The surface this nanobody covers is a patch of helices and adjoining loops, mixing charged and nonpolar side chains, on the carrier domain of the non-reducing polyketide synthase AusA from Penicillium brasilianum. All structures and binding effects described here come from computation, not experiment.

Target sequence: SSNGDDLRTVQAMLSELLGIPTSEIPASASLADVGVDSLMNTEVLSEIKNRFQVVITKSELTAIEDVGALVQRIFPGR

Starting nanobody, the first baseline: EVQLQASGGGLVQPGGSLRLSCAASGITESILIMSWYRQAPGKQREVVATIFRSGTTNYQDSVEGRFTISRDMAKNTVYLQMNSLKPEDTAVYFCNALVVEDVGRSYWGQGTQVTVSS

The two are predicted to dock like this:
Amino acid sequence: SSNGDDLRTVQAMLSELLGIPTSEIPASASLADVGVDSLMNTEVLSEIKNRFQVVITKSELTAIEDVGALVQRIFPGR
Amino acid sequence: EVQLQASGGGLVQPGGSLRLSCAASGITESILIMSWYRQAPGKQREVVATIFRSGTTNYQDSVEGRFTISRDMAKNTVYLQMNSLKPEDTAVYFCNALVVEDVGRSYWGQGTQVTVSS
């Protein structure tokens, strides 16, 4: 991917799901800080599968420190 | 805002082929993902194929090797070439776009019926 399109795409997915602007979802933000908590995990994992065809387990999701790490898990090899 | 027009469905015998089209209009430069979903009777809608702005593509395991998603940048149109069709592919097919302005938003085209039956 190019020029942060991967980050922008993950931000857009989270933005739609959480109802907040992408400006509030920087790469350095923890998933919990943007609103991805234990109640949201199932929806987030489902949306990641739908949008990116990547299967992430619940325990993997809770171990991801921030949005940037999530992007790397969805788009590895960068 | 983005509008999506899906077409190309029909009735076909097992082993046959169909090509679906999804024409996008509006602020198409804001589209980050275009996808085809399908929904069979009594089942949840599921993603079939995805093309990202970069041109990278992903497929559901059950269609990989049989379906190809592609795009024509000049026409703002995304295609789903469906080969070696099986009765299990019978569904209403929908195109979807994930768009970003300040907030991410999804736009859906109307469904087009694909029926695979002898």
């Amino acid at each position: 991917s190019s020029n942060g399109d991967d980050l922008r795409t993950v931000q857009a997915m989270l933005s739609e799901l959480l109802g907040i602007p992408t400006s509030e979802i920087p790469a350095s933000a923890s998933l919990a800080d943007v609103g991805v908590d234990s109640l949201m995990n199932t929806e987030v994992l489902s949306e990641i599968k739908n949008r990116f065809q990547v299967v992430i387990t619940k325990s993997e999701l809770t171990a991801i420190e921030d949005v940037g790490a999530l992007v790397q898990r969805i788009f590895p090899g960068r | 805002e983005v509008q999506l027009q899906a077409s190309g469905g029909g009735l076909v015998q097992p082993g046959g082929s169909l090509r679906l089209s999804c024409a996008a209009s509006g602020i198409t430069e804001s589209i980050l993902i275009m996808s085809w979903y399908r929904q069979a009777p009594g089942k949840q809608r599921e993603v079939v194929a995805t093309i990202f702005r970069s041109g990278t593509t992903n497929y559901q395991d059950s269609v990989e090797g049989r379906f190809t998603i592609s795009r024509d940048m000049a026409k703002n149109t995304v295609y789903l070439q469906m080969n070696s069709l099986k009765p299990e592919d019978t569904a209403v097919y929908f195109c979807n776009a994930l768009v970003v302005e300040d907030v991410g938003r999804s736009y859906w085209g109307q469904g087009t019926q694909v029926t695979v039956s002898s």

Numbering is sequential along each chain, and mutations are always in the binder.

With glutamine in place of Phe52, isoleucine in place of Leu98 and asparagine in place of Gly104, predicted binding deteriorates sharply. In the baseline, binder Phe52 rests against target Phe52 and Phe75, Leu98 against target Ala12, Met13 and Arg51, and the Gly104 backbone hydrogen-bonds to target Ser15. The variant cannot be placed reliably, and no single mutation can be blamed.

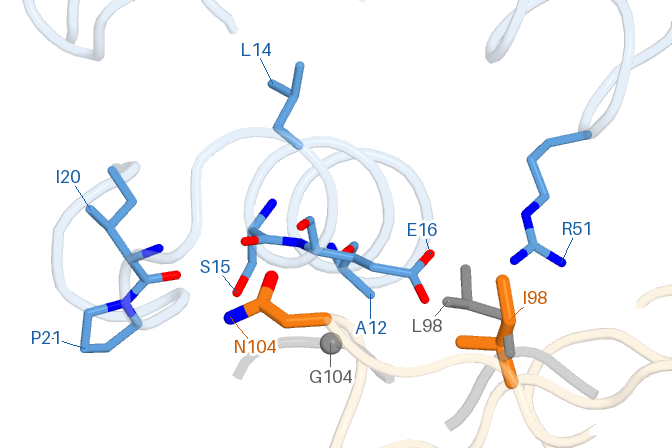
Asn104 and Ile98 (orange) overlay the old residues (gray) in the baseline pose, near target Ala12, Ser15 and Arg51 (blue). Only one of the repeated predictions is pictured each time, with dashes for its possible hydrogen bonds; the text counts only contacts that most of the models share.

The form with proline in place of Ile33 and aspartate in place of Ser106 is predicted to perform far worse than the baseline. Ile33, in CDR1, contacts target Thr9, Arg51 and Phe52, while Ser106, in CDR3, hydrogen-bonds to target Glu16 and Arg51. No dependable pose emerges; proline may distort the backbone, and aspartate may repel that glutamate.

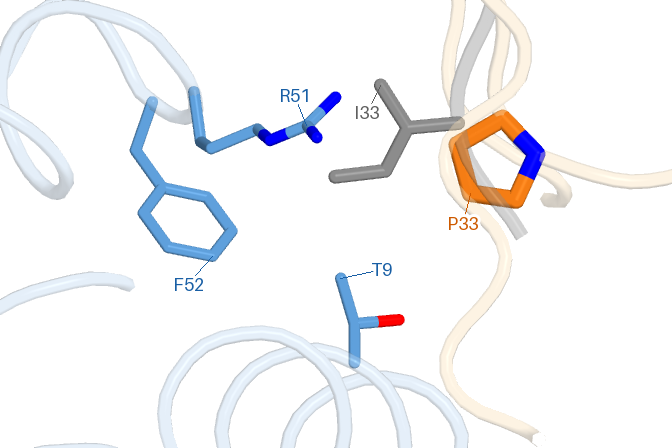
Pro33 is overlaid near target Thr9, Arg51 and Phe52.

Given glutamate in place of Leu32, methionine in place of Ile33 and aspartate in place of Gly104, the binder is expected to bind far less tightly. Leu32 normally lies against target Arg8 and Thr9. Adding charge at close contacts may be costly, but the complex is too uncertain to show this.

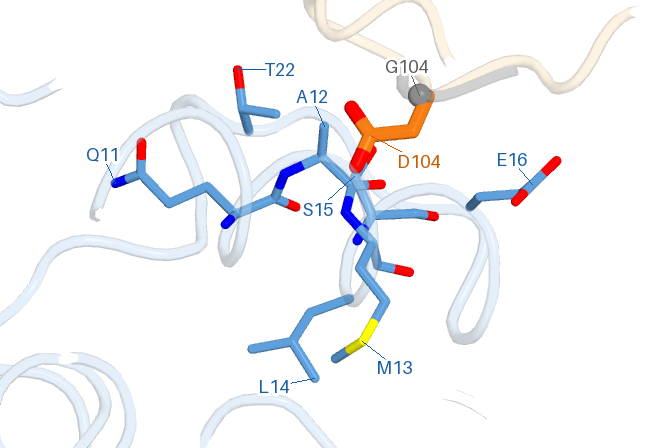
Asp104 is overlaid near target Ala12, Ser15 and Glu16.

With aspartate in place of Ser30, the modelled binder appears to bind more tightly. The serine has no steady partner, whereas Asp30 lies against target Arg8 and forms a salt bridge, suggesting that this edge of CDR1 benefits from complementary charge. This variant becomes the baseline.

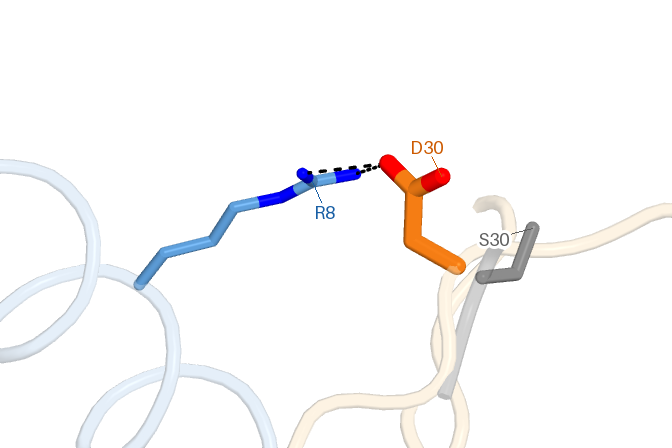
Asp30 is shown with target Arg8.

Glutamate in place of Ile33 with histidine in place of Gly104 gives a large predicted affinity loss. The model finds no convincing arrangement. Plausibly, the acid spoils a nonpolar contact, or the ring crowds the backbone's approach to target Ser15.

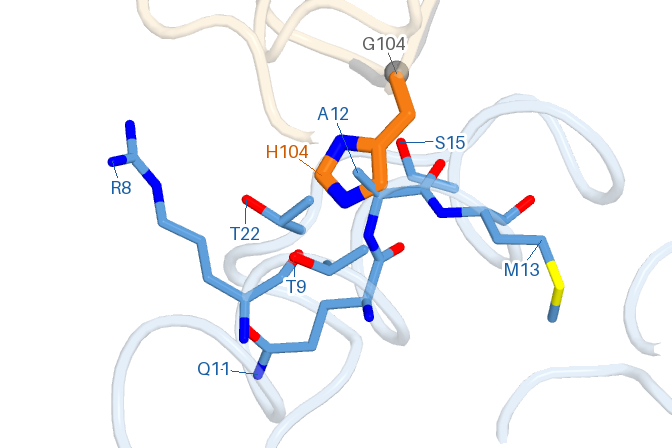
His104 is overlaid near target Ala12, Ser15 and Thr22.

With tyrosine in place of Phe52, computed binding deteriorates greatly. The binder docks differently: the ring leaves target Phe52, meets target Asp33 and hydrogen-bonds to the backbone of target Glu24. Since only a hydroxyl is added, the original aromatic site seems to accommodate that polar group poorly.

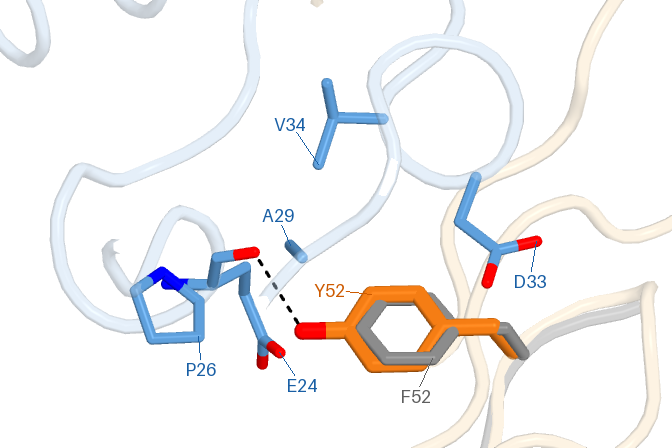
Tyr52 appears near target Glu24 and Asp33, with the old binder laid onto the new pose.

A variant with valine in place of Leu32 and tyrosines in place of Gly104 and Arg105 is predicted to perform far below the baseline. Arg105 only grazes target Glu16, so shortening residue 32 or enlarging residue 104 may matter more, though no trustworthy pose supports the inference.

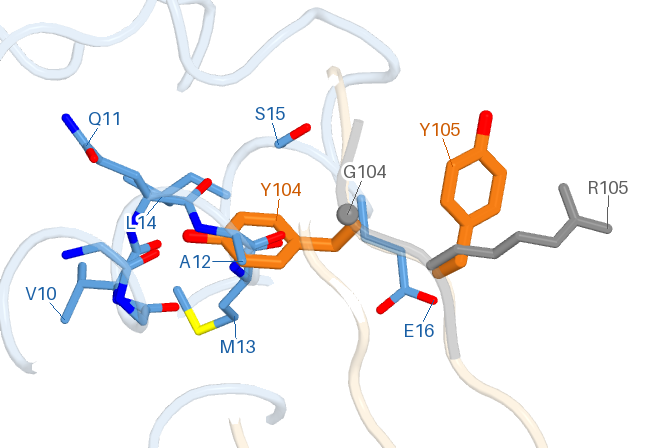
Tyr104 and Tyr105 are overlaid along target Arg8 to Glu16.

With glutamine in place of Asn58 and isoleucine in place of Leu98, the binder is expected to hold the target much less tightly. Asn58, in CDR2, hydrogen-bonds to the backbone of target Phe52. Both mutations preserve chemistry but alter shape, and the pose becomes uncertain, suggesting that at least one site needs an exact fit.

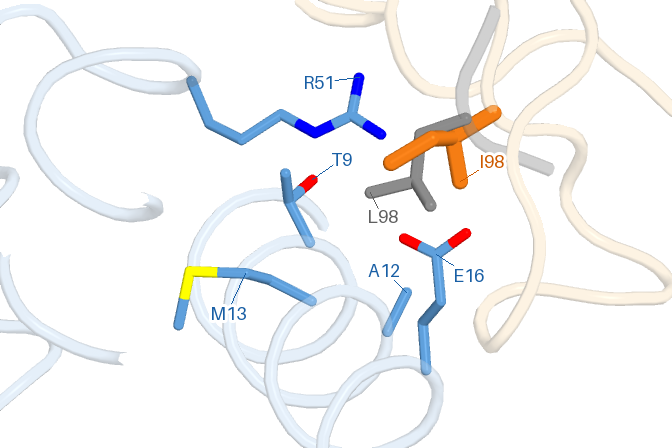
Ile98 is overlaid near target Ala12, Met13 and Arg51.

With leucine in place of Val100 and threonine in place of Ser106, the binder appears in the model to bind more tightly. Leu100 trades valine's packing against target Ala12 for glancing contacts with target Arg8, Ala12 and Thr22, and Thr106 keeps serine's hydrogen bonds. Binder Val103 shifts from target Pro21 to Ile20, Asp30 loses its packing against target Arg8, and Asp102 loses its backbone bond to target Thr22. These contacts do not readily explain the gain, but both mutations are carried forward.

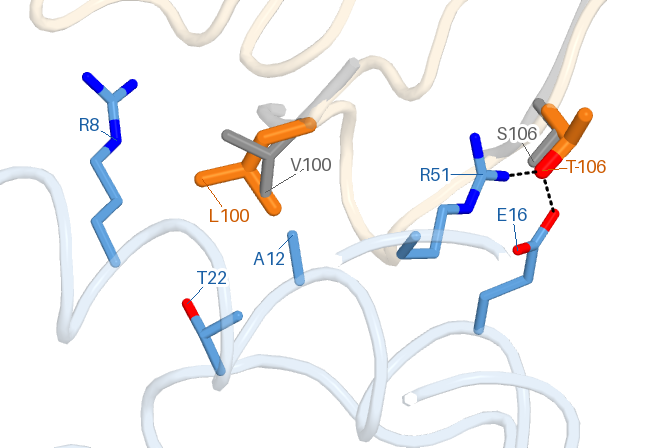
Leu100 and Thr106 are shown with target Ala12, Glu16, Thr22 and Arg51.

Leucine in place of Ile33 with serine in place of Arg53 gives a predicted affinity gain. Binder Arg53 sits close to the like-charged target Arg8, whereas Ser53 hydrogen-bonds to target Asp5. Leu33 retains only target Arg51 of isoleucine's three partners, and binder Asn96 loses its hydrogen bond to that arginine. Relief of repulsion may outweigh these losses, although neither mutation is tested alone. Both enter the baseline.

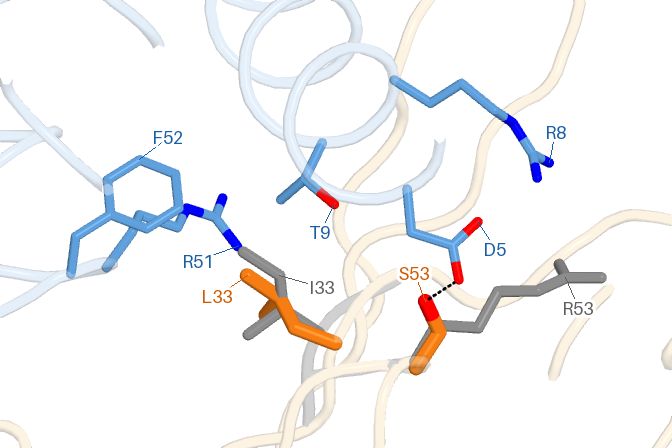
Leu33 and Ser53 are shown with target Asp5, Arg8 and Arg51.

With glutamate in place of Leu33, predicted binding deteriorates severely. Leucine lies against target Arg51, yet an acid here leaves no credible pose. The position probably needs nonpolar packing, so a nearby arginine is no guarantee of a useful salt bridge.

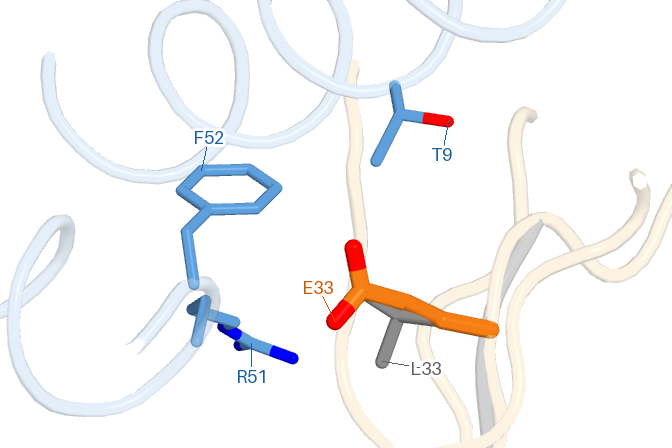
Glu33 is overlaid near target Thr9, Arg51 and Phe52.

The form with asparagine in place of Tyr59, glutamate in place of Leu100 and glycine in place of Asp102 is predicted to outperform the baseline. Where Leu100 by now rests against target Thr22, Glu100 adds a hydrogen bond to it, packing against target Ala12 and a salt bridge to target Arg8. Gly102 keeps the backbone bond to target Thr22 that Asp102 has regained, and adds another. Residue 59 still only brushes target Gln53, and binder Val47 loses its contact there. The new CDR3 bonds are the likeliest explanation, and all three mutations are kept.

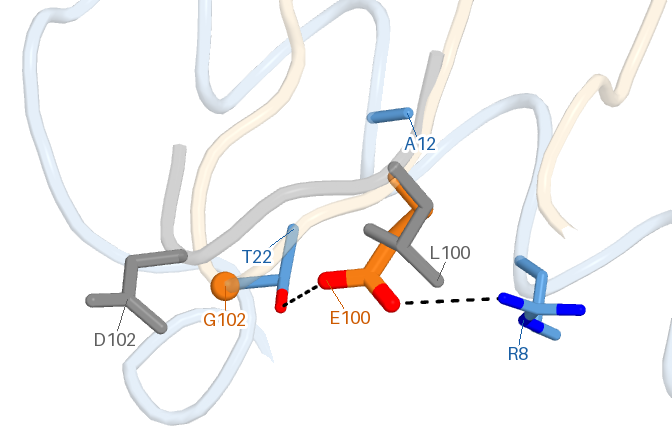
Glu100 and Gly102 are shown with target Arg8, Ala12 and Thr22.

Given asparagine in place of Thr50 and aspartate in place of Leu98, the binder is expected to bind far more weakly. Thr50 hardly reaches target Arg51 and Gln53, so suspicion falls on the charge introduced where Leu98 meets target Ala12 and Met13. Without a reliable pose, this remains an inference.

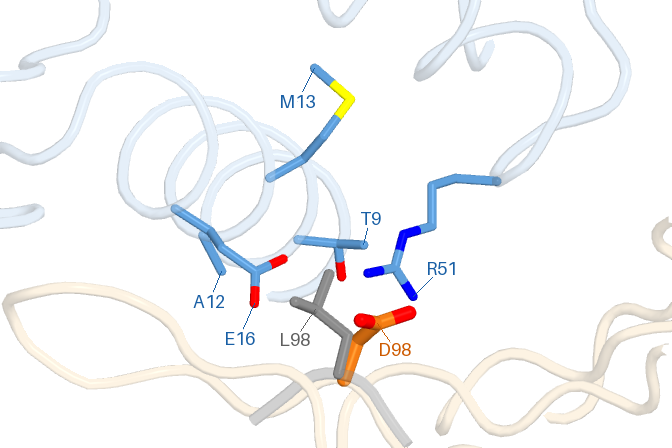
Asp98 is overlaid near target Ala12, Met13 and Arg51.

With valine in place of Glu100, the modelled binder appears to bind less tightly. Valine merely skims target Arg8, Ala12 and Thr22, without the salt bridge or hydrogen bond, while packing against target Gln53 passes from binder Asn58 to Val47. This lone reversion supports a contribution from glutamate itself, probably through its reach and charge.

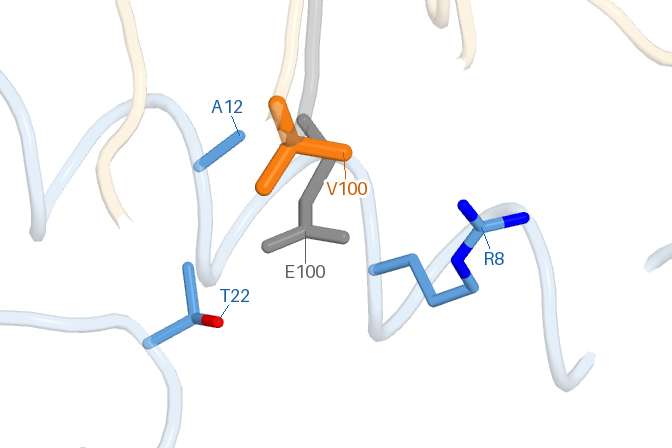
Val100 is shown with target Arg8, Ala12 and Thr22.

Serine in place of Asp30 with phenylalanine in place of Leu32 brings a large predicted affinity loss. Residue 30 gives up its salt bridge, while Phe32 keeps leucine's partners. Binder Leu33, Ser53 and Asn58 lose contacts with target Arg51, Asp5 and Gln53, respectively, though Val103 gains one with target Pro21. The missing charge, the larger ring or both may be responsible.

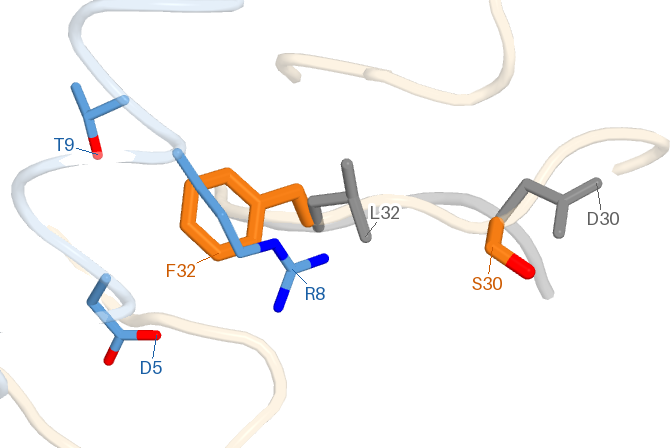
Ser30 and Phe32 appear near target Asp5, Arg8 and Thr9, with the old binder laid onto the new pose.

With glycine in place of Phe52 and glutamine in place of Asn59, computed binding deteriorates. Glycine abandons target Phe52 and Phe75, the probable cause, since residue 59 stays peripheral. Binder Asn58 also loses its bond to the target backbone and Glu100 its packing against target Ala12, while Asp30 gains packing against target Arg8.

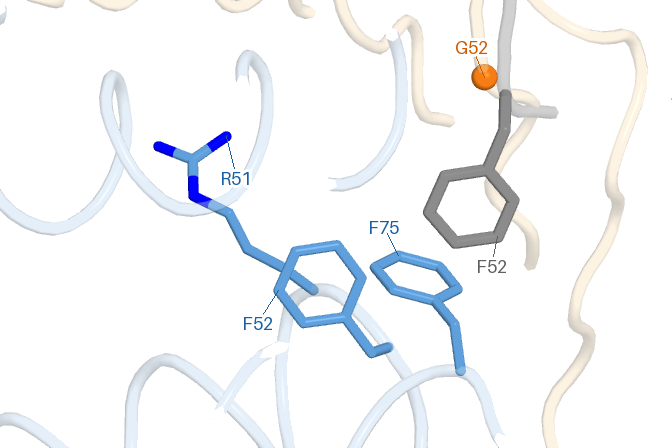
Gly52 is shown with target Arg51, Phe52 and Phe75.

The variant with tyrosine in place of Asn58, lysine in place of Asn59 and leucine in place of Gly104 is predicted to fare far worse than the baseline. Its placement is unresolved, but added bulk could disrupt the hydrogen bonds from Asn58 to target Phe52 and from Gly104 to target Ser15.

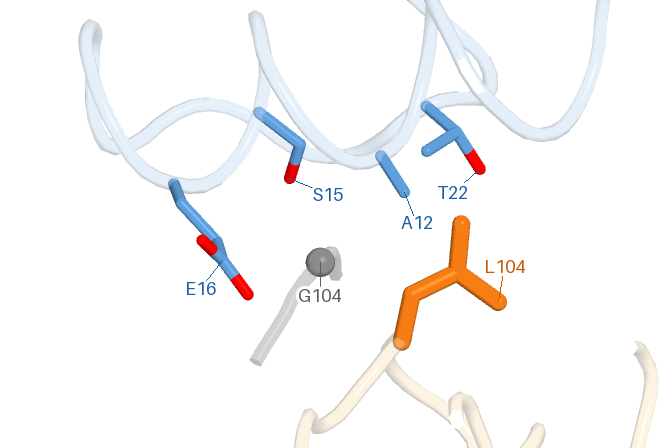
Leu104 is shown with target Ala12, Ser15, Glu16 and Thr22.

The best design carries Asp30, Leu33, Ser53, Asn59, Glu100, Gly102 and Thr106. It is predicted to bind far better than the starting nanobody, through a confidently modelled interface.

Final sequence: EVQLQASGGGLVQPGGSLRLSCAASGITEDILLMSWYRQAPGKQREVVATIFSSGTTNNQDSVEGRFTISRDMAKNTVYLQMNSLKPEDTAVYFCNALVEEGVGRTYWGQGTQVTVSS

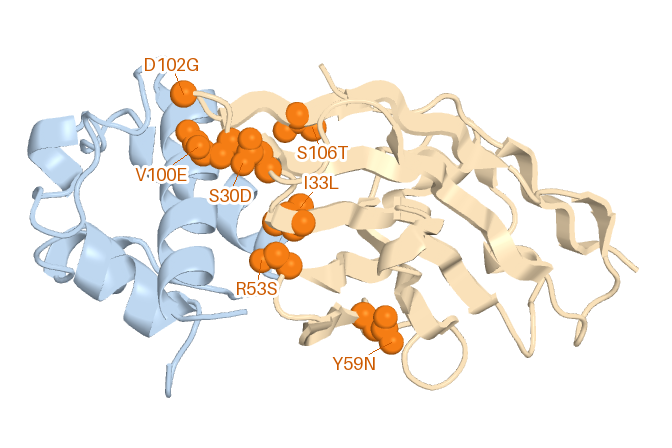
The final complex shows the target in pale blue, the binder in pale orange and the mutated side chains as orange spheres.

Against this target, the predictions favor acids at binder positions 30 and 100, both paired with target Arg8, and a small polar residue at 53 facing target Asp5. They favor aliphatic side chains at 32, 33 and 98, and phenylalanine at 52 against the target's two phenylalanines. Hydrogen bonds complete the interface, running from Asn58 to the target backbone, from Gly102 and Gly104 to target Thr22 and Ser15, and from threonine or serine at 106 to target Glu16 and Arg51. The clearest things to avoid are glutamate at 33 and tyrosine at 52. The predictions also disfavor replacing Asn58, Leu98 or Gly104, although that evidence comes only from combined mutations.